Scientist: The target is a gamma-glutamylcyclotransferase AIG2-like domain-containing protein from Pseudomonadota.

Target sequence: MNYFAYGSNMSLARLKNRVPSAQRLGIFYLEAHDLRFHKASKDGSAKCDAFYTGDDCRIYGCLFDIAEEEKALLDQYEGLGIGYAEKQVQLLNDKQESIPAFTYCALLVNELLLPYDWYLQHVLVGAKEAQLPESYICRLESINTWEDPLAERAQKERAIHRQPS

Starting nanobody: EVQLVESGGGVVQPGGSLRLSCAASGFTLSSADMYWYRQAAGIERELIARIRPDGSKNYVDSVKGRFTISRDNSENTMYLQMNSLRAEDTGLYYCAKGSRSRFYITVDIWGQGTLVTVSS

This is the structural model for those sequences.
Amino acid sequence: MNYFAYGSNMSLARLKNRVPSAQRLGIFYLEAHDLRFHKASKDGSAKCDAFYTGDDCRIYGCLFDIAEEEKALLDQYEGLGIGYAEKQVQLLNDKQESIPAFTYCALLVNELLLPYDWYLQHVLVGAKEAQLPESYICRLESINTWEDPLAERAQKERAIHRQPS
Amino acid sequence: EVQLVESGGGVVQPGGSLRLSCAASGFTLSSADMYWYRQAAGIERELIARIRPDGSKNYVDSVKGRFTISRDNSENTMYLQMNSLRAEDTGLYYCAKGSRSRFYITVDIWGQGTLVTVSS
């Protein structure tokens, strides 16, 4: 089934830890939505949301194919019905090809939170890995962050993406 | 009536210091999440610091190590100590009180703002 990831799940390595069947199908965008870092998380920070605006905004992300039997596991990790809700969307690519997918949108919003630096790193790694548009990546790089007060968590999360050069 | 009133803004040289105050009335400041925002000309207001009822504090990377948020509960006043000021710190500084909604939290109350200008 088709899953649109626009946040930290754009990292294939990170997504496969939760949903082993995941395969990246390509870059797509969602019209009439703006990327917001305002979904409230249990860790005290903000996570990504696909915020509906109805205007010319768009969110870039990755389309993934996932096994249908793993959908419930992904829903559990996303806290479906608590922090996130499921949304059926129509995605477009550079060739104007349209494809239906599901994604997650925030139920719990706190506009007065910031993402932790390691969370933004997950989003950036995924965005660069997928080769999202350079101007979009520059926008992501400009997002303000807070330092995670739990240094061990921050170190663990940053280590996910460390690789020998 | 619930109000936030900022003071302490002014003109300062690069490397200088200022202390901003935010006097609260109509509620107990220590019972709410309290924030400092700033706004440079032509830019949206940006969150720079938070202090929680339990005294825990958060800062954006651009001010961490230079700015300190604090409060005096007996005076019902929040402060922002700004050290090692830079030209990019120039802007209008606001204090803000967070709402207590479960599902959608935003700013409940804004102050009027106090201007900080960092120039030689």

Colleague: Every structure and binding outcome here comes from prediction, and nothing is measured.

Scientist: Numbering each chain sequentially, what happens in the nanobody's CDR3 with S to A at position 99, F to G at 103 and I to V at 105?

Colleague: The variant is predicted to be strongly deleterious, with no reliable binding pose. In the parent, F103 rests against target L108, while I105 makes backbone hydrogen bonds with target V109 and E111. Trimming both may loosen that pairing.

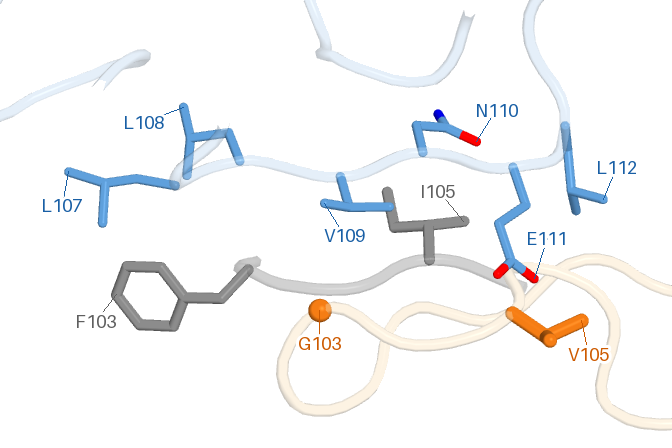
Swaps I to V at 105 and F to G at 103 on the parent's pose, with old side chains gray, new ones orange and target L107 to L112 blue. Dashes in these pictures mark polar contacts in a single prediction; the discussion ignores those that don't recur across predictions.

Scientist: And just F to G at 103 with I to V at 105?

Colleague: That too is predicted to be strongly deleterious. The pose is again uncertain, so the damage doesn't require the swap at 99.

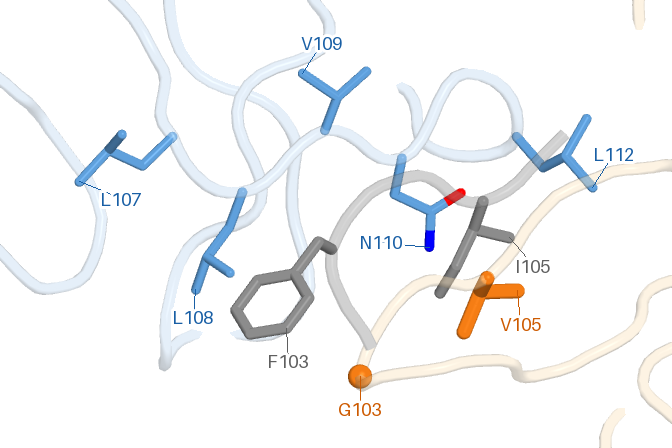
Swaps I to V at 105 and F to G at 103, overlaid near target L108, V109 and L112.

Scientist: What about F to G at 103 with two CDR1 swaps, S to D at 31 and A to Y at 32?

Colleague: The prediction is strongly deleterious, with no settled pose. Neither CDR1 residue has a steady target contact in the parent. Losing the F103 ring may matter, but that swap isn't isolated.

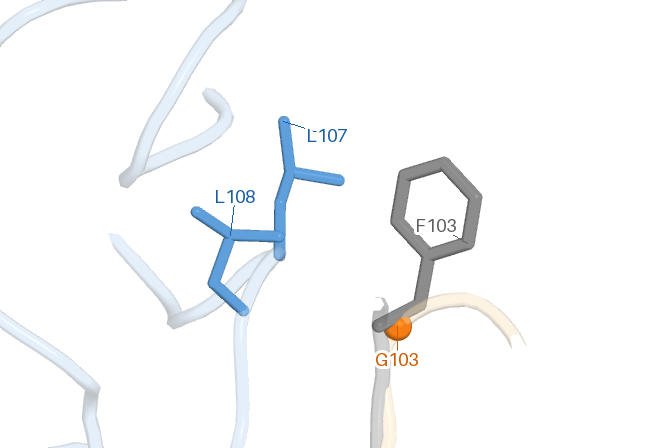
F to G at 103 beside target L107 and L108.

Scientist: Suppose we take F to Y at 103, Y to F at 104 and I to S at 105?

Colleague: Those are predicted to be highly deleterious, and no dependable complex emerges. F104 lacks the hydroxyl that probably bonds to target E111, and small, polar serine seems a poor substitute for isoleucine against target L112.

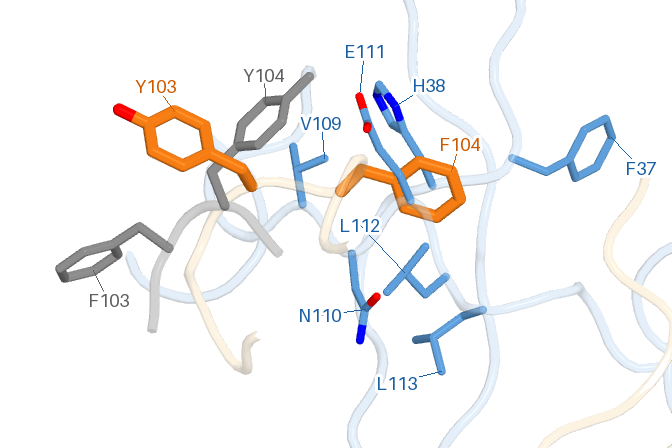
Swaps Y to F at 104 and F to Y at 103, overlaid near target V109 to L113.

Scientist: How about Y to I at 59, R to K at 100 and I to V at 105?

Colleague: This set is predicted to be beneficial and becomes the parent. V105 keeps isoleucine's contacts, while K100 makes no steady ones. In CDR2, I59 only brushes target W146, but framework V60 now meets target L114, and D61 hydrogen-bonds to target T145. Removing the bulky tyrosine may let this stretch settle closer, though no single swap can take the credit.

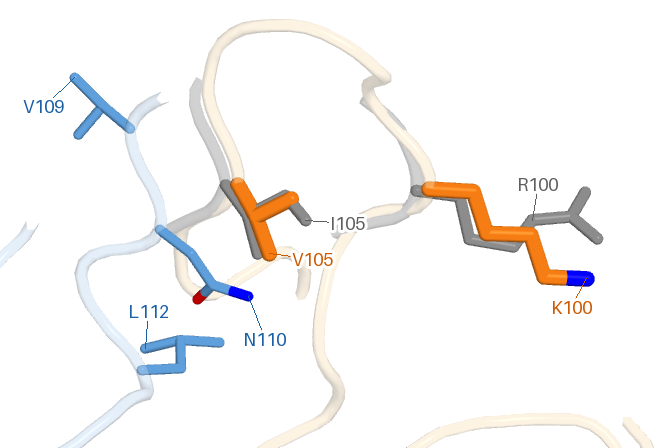
Swaps I to V at 105 and R to K at 100, with target V109, N110 and L112.

Scientist: What comes of R to K at 50, I to V at 59 and T to S at 106?

Colleague: They are predicted to be severely deleterious, leaving the pose unresolved. The parent's R50 lies against target W146, and T106 hydrogen-bonds to target E111. Lysine keeps the charge but lacks arginine's flat guanidinium group, which may suit the tryptophan ring.

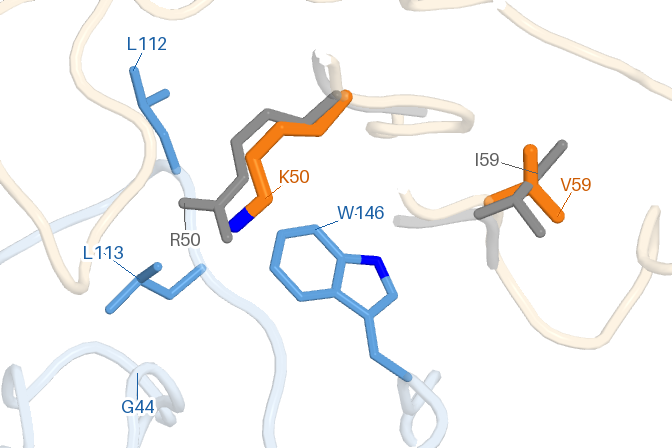
Swaps R to K at 50 and I to V at 59, overlaid near target L112 and W146.

Scientist: And Y to I at 35 with F to G at 103?

Colleague: The pair is predicted to be beneficial and is carried forward. I35 in CDR1 still touches target L112, which gains contact with binder L47 and loses it with binder V107. G103 gives up packing against target L108 but keeps the backbone bond to V109. The ring at 103 thus appears dispensable in this background.

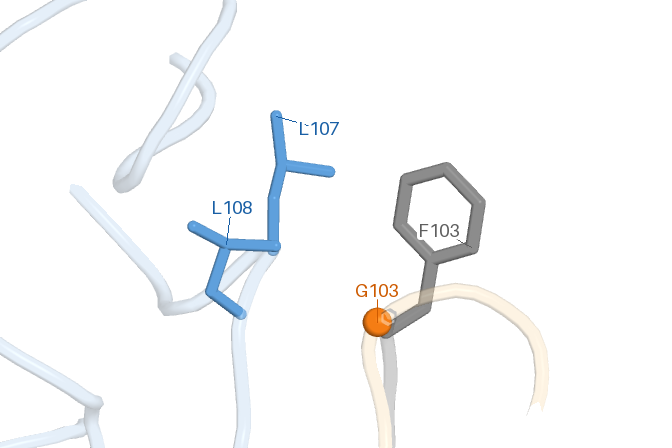
F to G at 103, with target L107 and L108.

Scientist: What about G to Y at 98 and T to K at 106?

Colleague: A strongly deleterious effect is predicted, without a trustworthy pose. G98 grazes target L112, where a ring may not fit. Lysine could complement target E111 in charge, but may be too long to reproduce threonine's hydrogen bond.

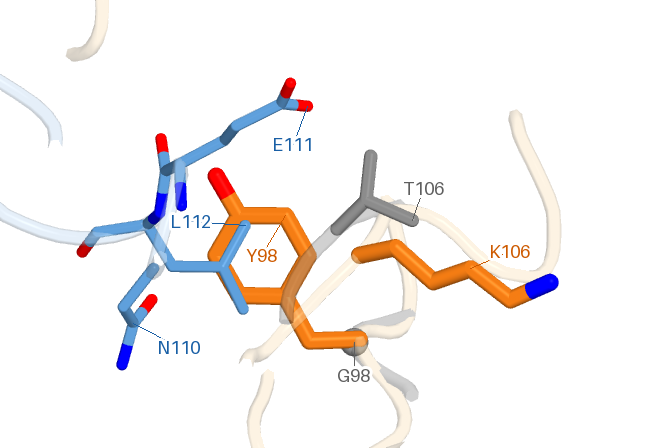
Swaps G to Y at 98 and T to K at 106, overlaid near target N110, E111 and L112.

Scientist: How do S to E at 31, A to Y at 32 and S to A at 99 fare?

Colleague: They are predicted to be highly deleterious. None contacts the target steadily, before or after. Binder D33 gains packing with target L112, but D61 loses it with target W146, and G103 loses its bond to target V109. The effect may be indirect, through loop shape.

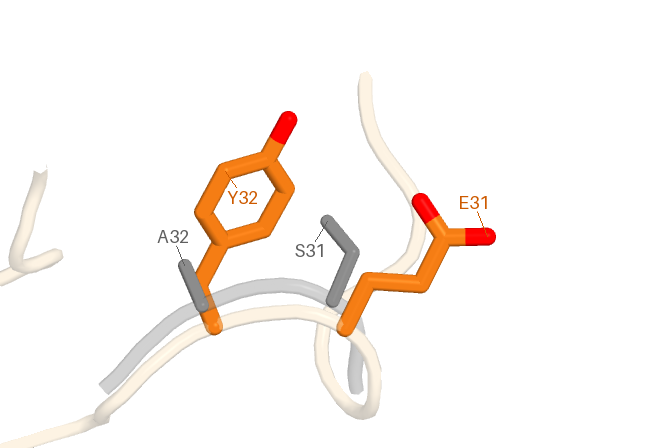
Swaps S to E at 31 and A to Y at 32, with no target residue close enough to draw.

Scientist: What if we restore I to Y at 35, I to Y at 59 and V to I at 105?

Colleague: That reversal is predicted to be strongly deleterious, and the pose becomes uncertain. All three larger residues are accommodated in the starting design, so their fit near target L112 and W146 may depend on other positions, such as 103.

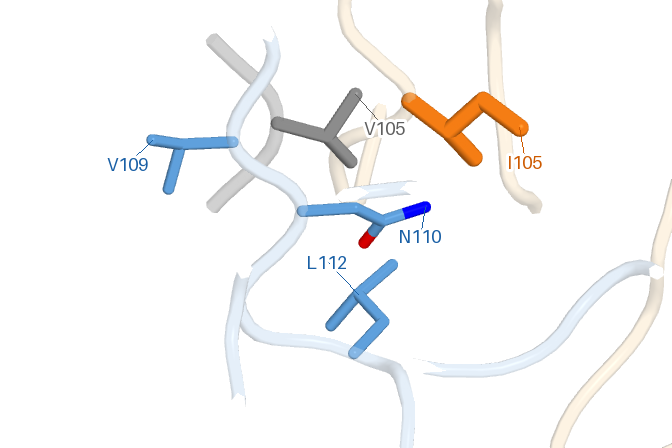
V to I at 105 beside target V109, N110 and L112.

Scientist: And I to M at 59 with G to E at 103?

Colleague: This variant is predicted to be neutral, so the parent stays. M59 brushes target W146 as isoleucine does. E103 keeps the bond to target V109, which uses backbone atoms that both residues offer.

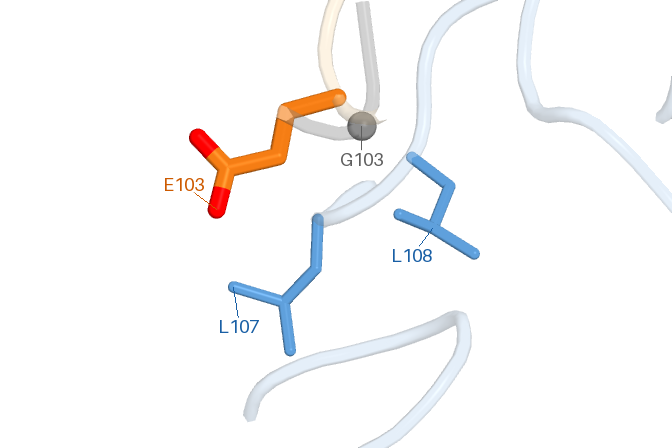
G to E at 103 near target L107 and L108.

Scientist: What about I to Y at 59, G to S at 98 and V to I at 105?

Colleague: Together they are predicted to be severely deleterious, with no reliable placement. Added bulk at 98 and 105 could crowd target L112, and tyrosine could disturb the neighboring framework contacts.

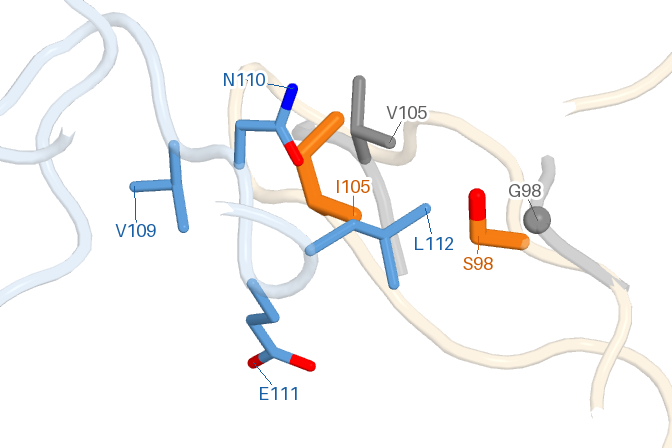
Swaps V to I at 105 and G to S at 98, overlaid near target V109 to L112.

Scientist: Suppose CDR3 takes G to H at 98, V to T at 105 and T to D at 106?

Colleague: The prediction is strongly deleterious, and no clear pose forms. Threonine puts a hydroxyl where valine meets hydrophobic target L112, aspartate may repel target E111, and histidine adds bulk. Any of these could contribute.

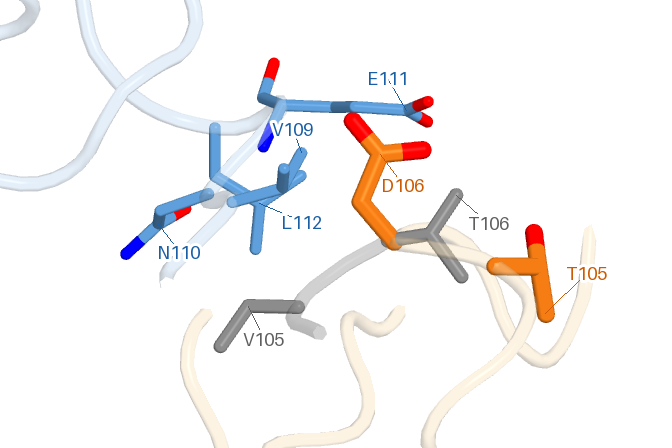
Swaps V to T at 105 and T to D at 106, overlaid near target V109 to L112.

Scientist: What of R to L at 52, S to A at 56 and S to A at 99?

Colleague: These are predicted to be beneficial, giving a new parent. Neither the CDR2 pair nor position 99 has a steady target contact in either design. Binder D61 gains packing against target T145, but the contacts don't show how the swaps help.

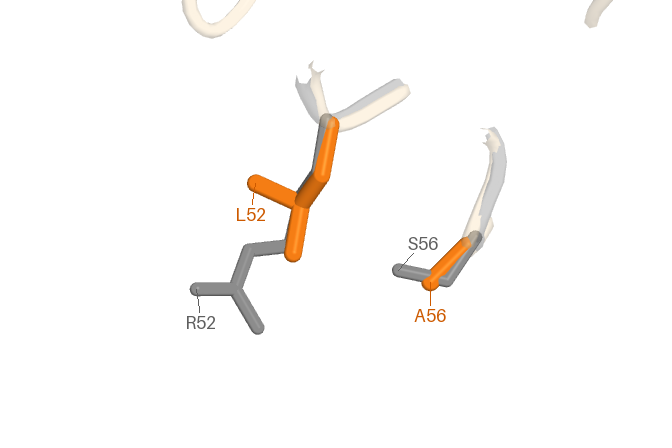
Swaps R to L at 52 and S to A at 56, with no target residue within drawing range.

Scientist: And D to A at 33, I to Y at 35 and I to Y at 59?

Colleague: That combination is predicted to be highly deleterious. Position 33 loses its light touch on target L112, though Y35 and binder V107 both pack there. Meanwhile V60 leaves target L114, and D61 loses its backbone bond to target T145. Moving D61 away from the like-charged target D117 apparently doesn't compensate.

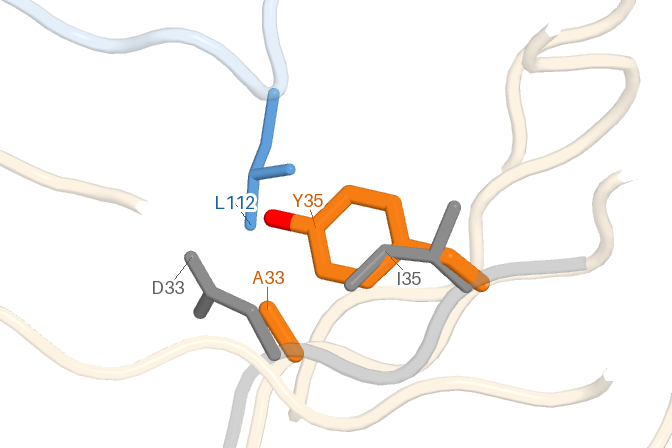
Swaps I to Y at 35 and D to A at 33 beside target L112.

Scientist: How about N to R at 58, Y to L at 104 and T to F at 106?

Colleague: A strongly deleterious result is predicted. R58 and L104 still meet target W146 and V109, respectively, but phenylalanine cannot supply threonine's hydrogen bond to target E111. Binder L47 also loses target L114. These losses may outweigh new contacts from D33 and R50 to target L112.

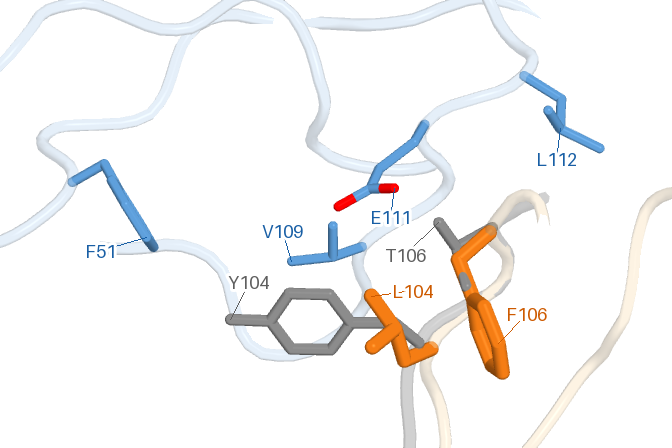
Swaps Y to L at 104 and T to F at 106, with target F51, V109, E111 and L112.

Scientist: What about only I to Y at 35 and I to Y at 59?

Colleague: The two are predicted to be strongly deleterious, even with D33 intact. Y35 and binder V107 contact target L112, but V60 again loses target L114, and D61 loses its hydrogen bonds to target T145. Those contacts first appear alongside I59, which suggests position 59 matters, though 35 changes too.

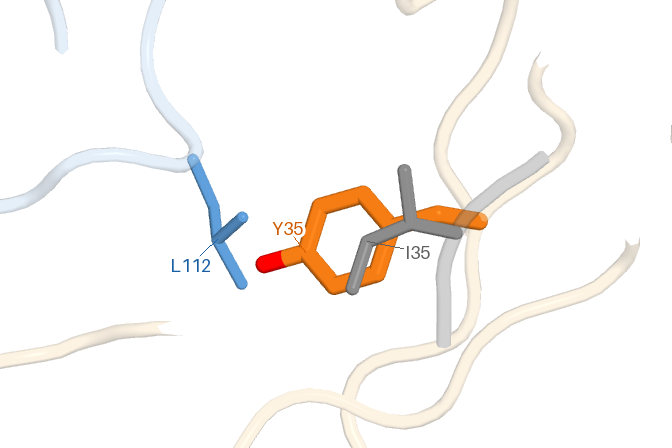
I to Y at 35 next to target L112.

Scientist: Which design comes out best overall?

Colleague: The one carrying I35, L52, A56, I59, A99, K100, G103 and V105. It is predicted to be far better than the start, with a confidently modelled interface.

Its sequence: EVQLVESGGGVVQPGGSLRLSCAASGFTLSSADMIWYRQAAGIERELIARILPDGAKNIVDSVKGRFTISRDNSENTMYLQMNSLRAEDTGLYYCAKGAKSRGYVTVDIWGQGTLVTVSS

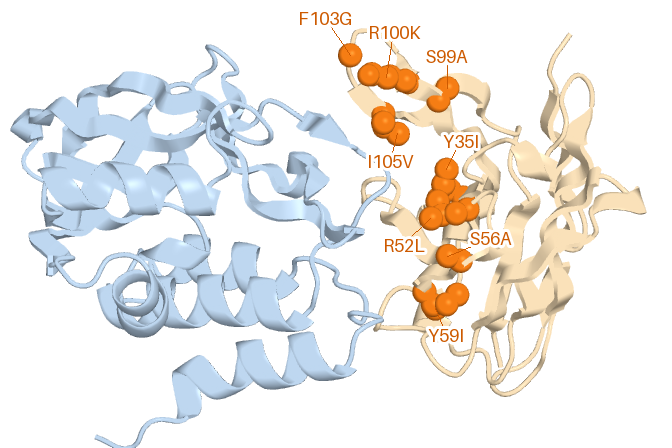
The final complex, with the target pale blue, the binder pale orange and side chains that differ from the start as orange spheres.

Scientist: So what does this target want from a binder?

Colleague: The predictions favor a CDR3 backbone paired with target V109 and E111, with Y104 against V109, a compact hydrophobic residue at 105, and T106 hydrogen-bonding to E111. Aliphatic I35, L47 and V105 gather around target L112.

They also favor a second patch, where binder L47, R50 and N58 meet target W146. Nearby, E46 bonds to target N144, V60 touches target L114, D61 bonds to target T145, and K64 forms a salt bridge with target E147. Isoleucine or methionine suits position 59, while 103 can do without a ring in this setting.

They disfavor restoring tyrosine at both 35 and 59. Variants that enlarge G98, make 105 polar, replace T106 or combine an acid at 31 with Y32 also fare badly, although each of those warnings rests on several swaps made together.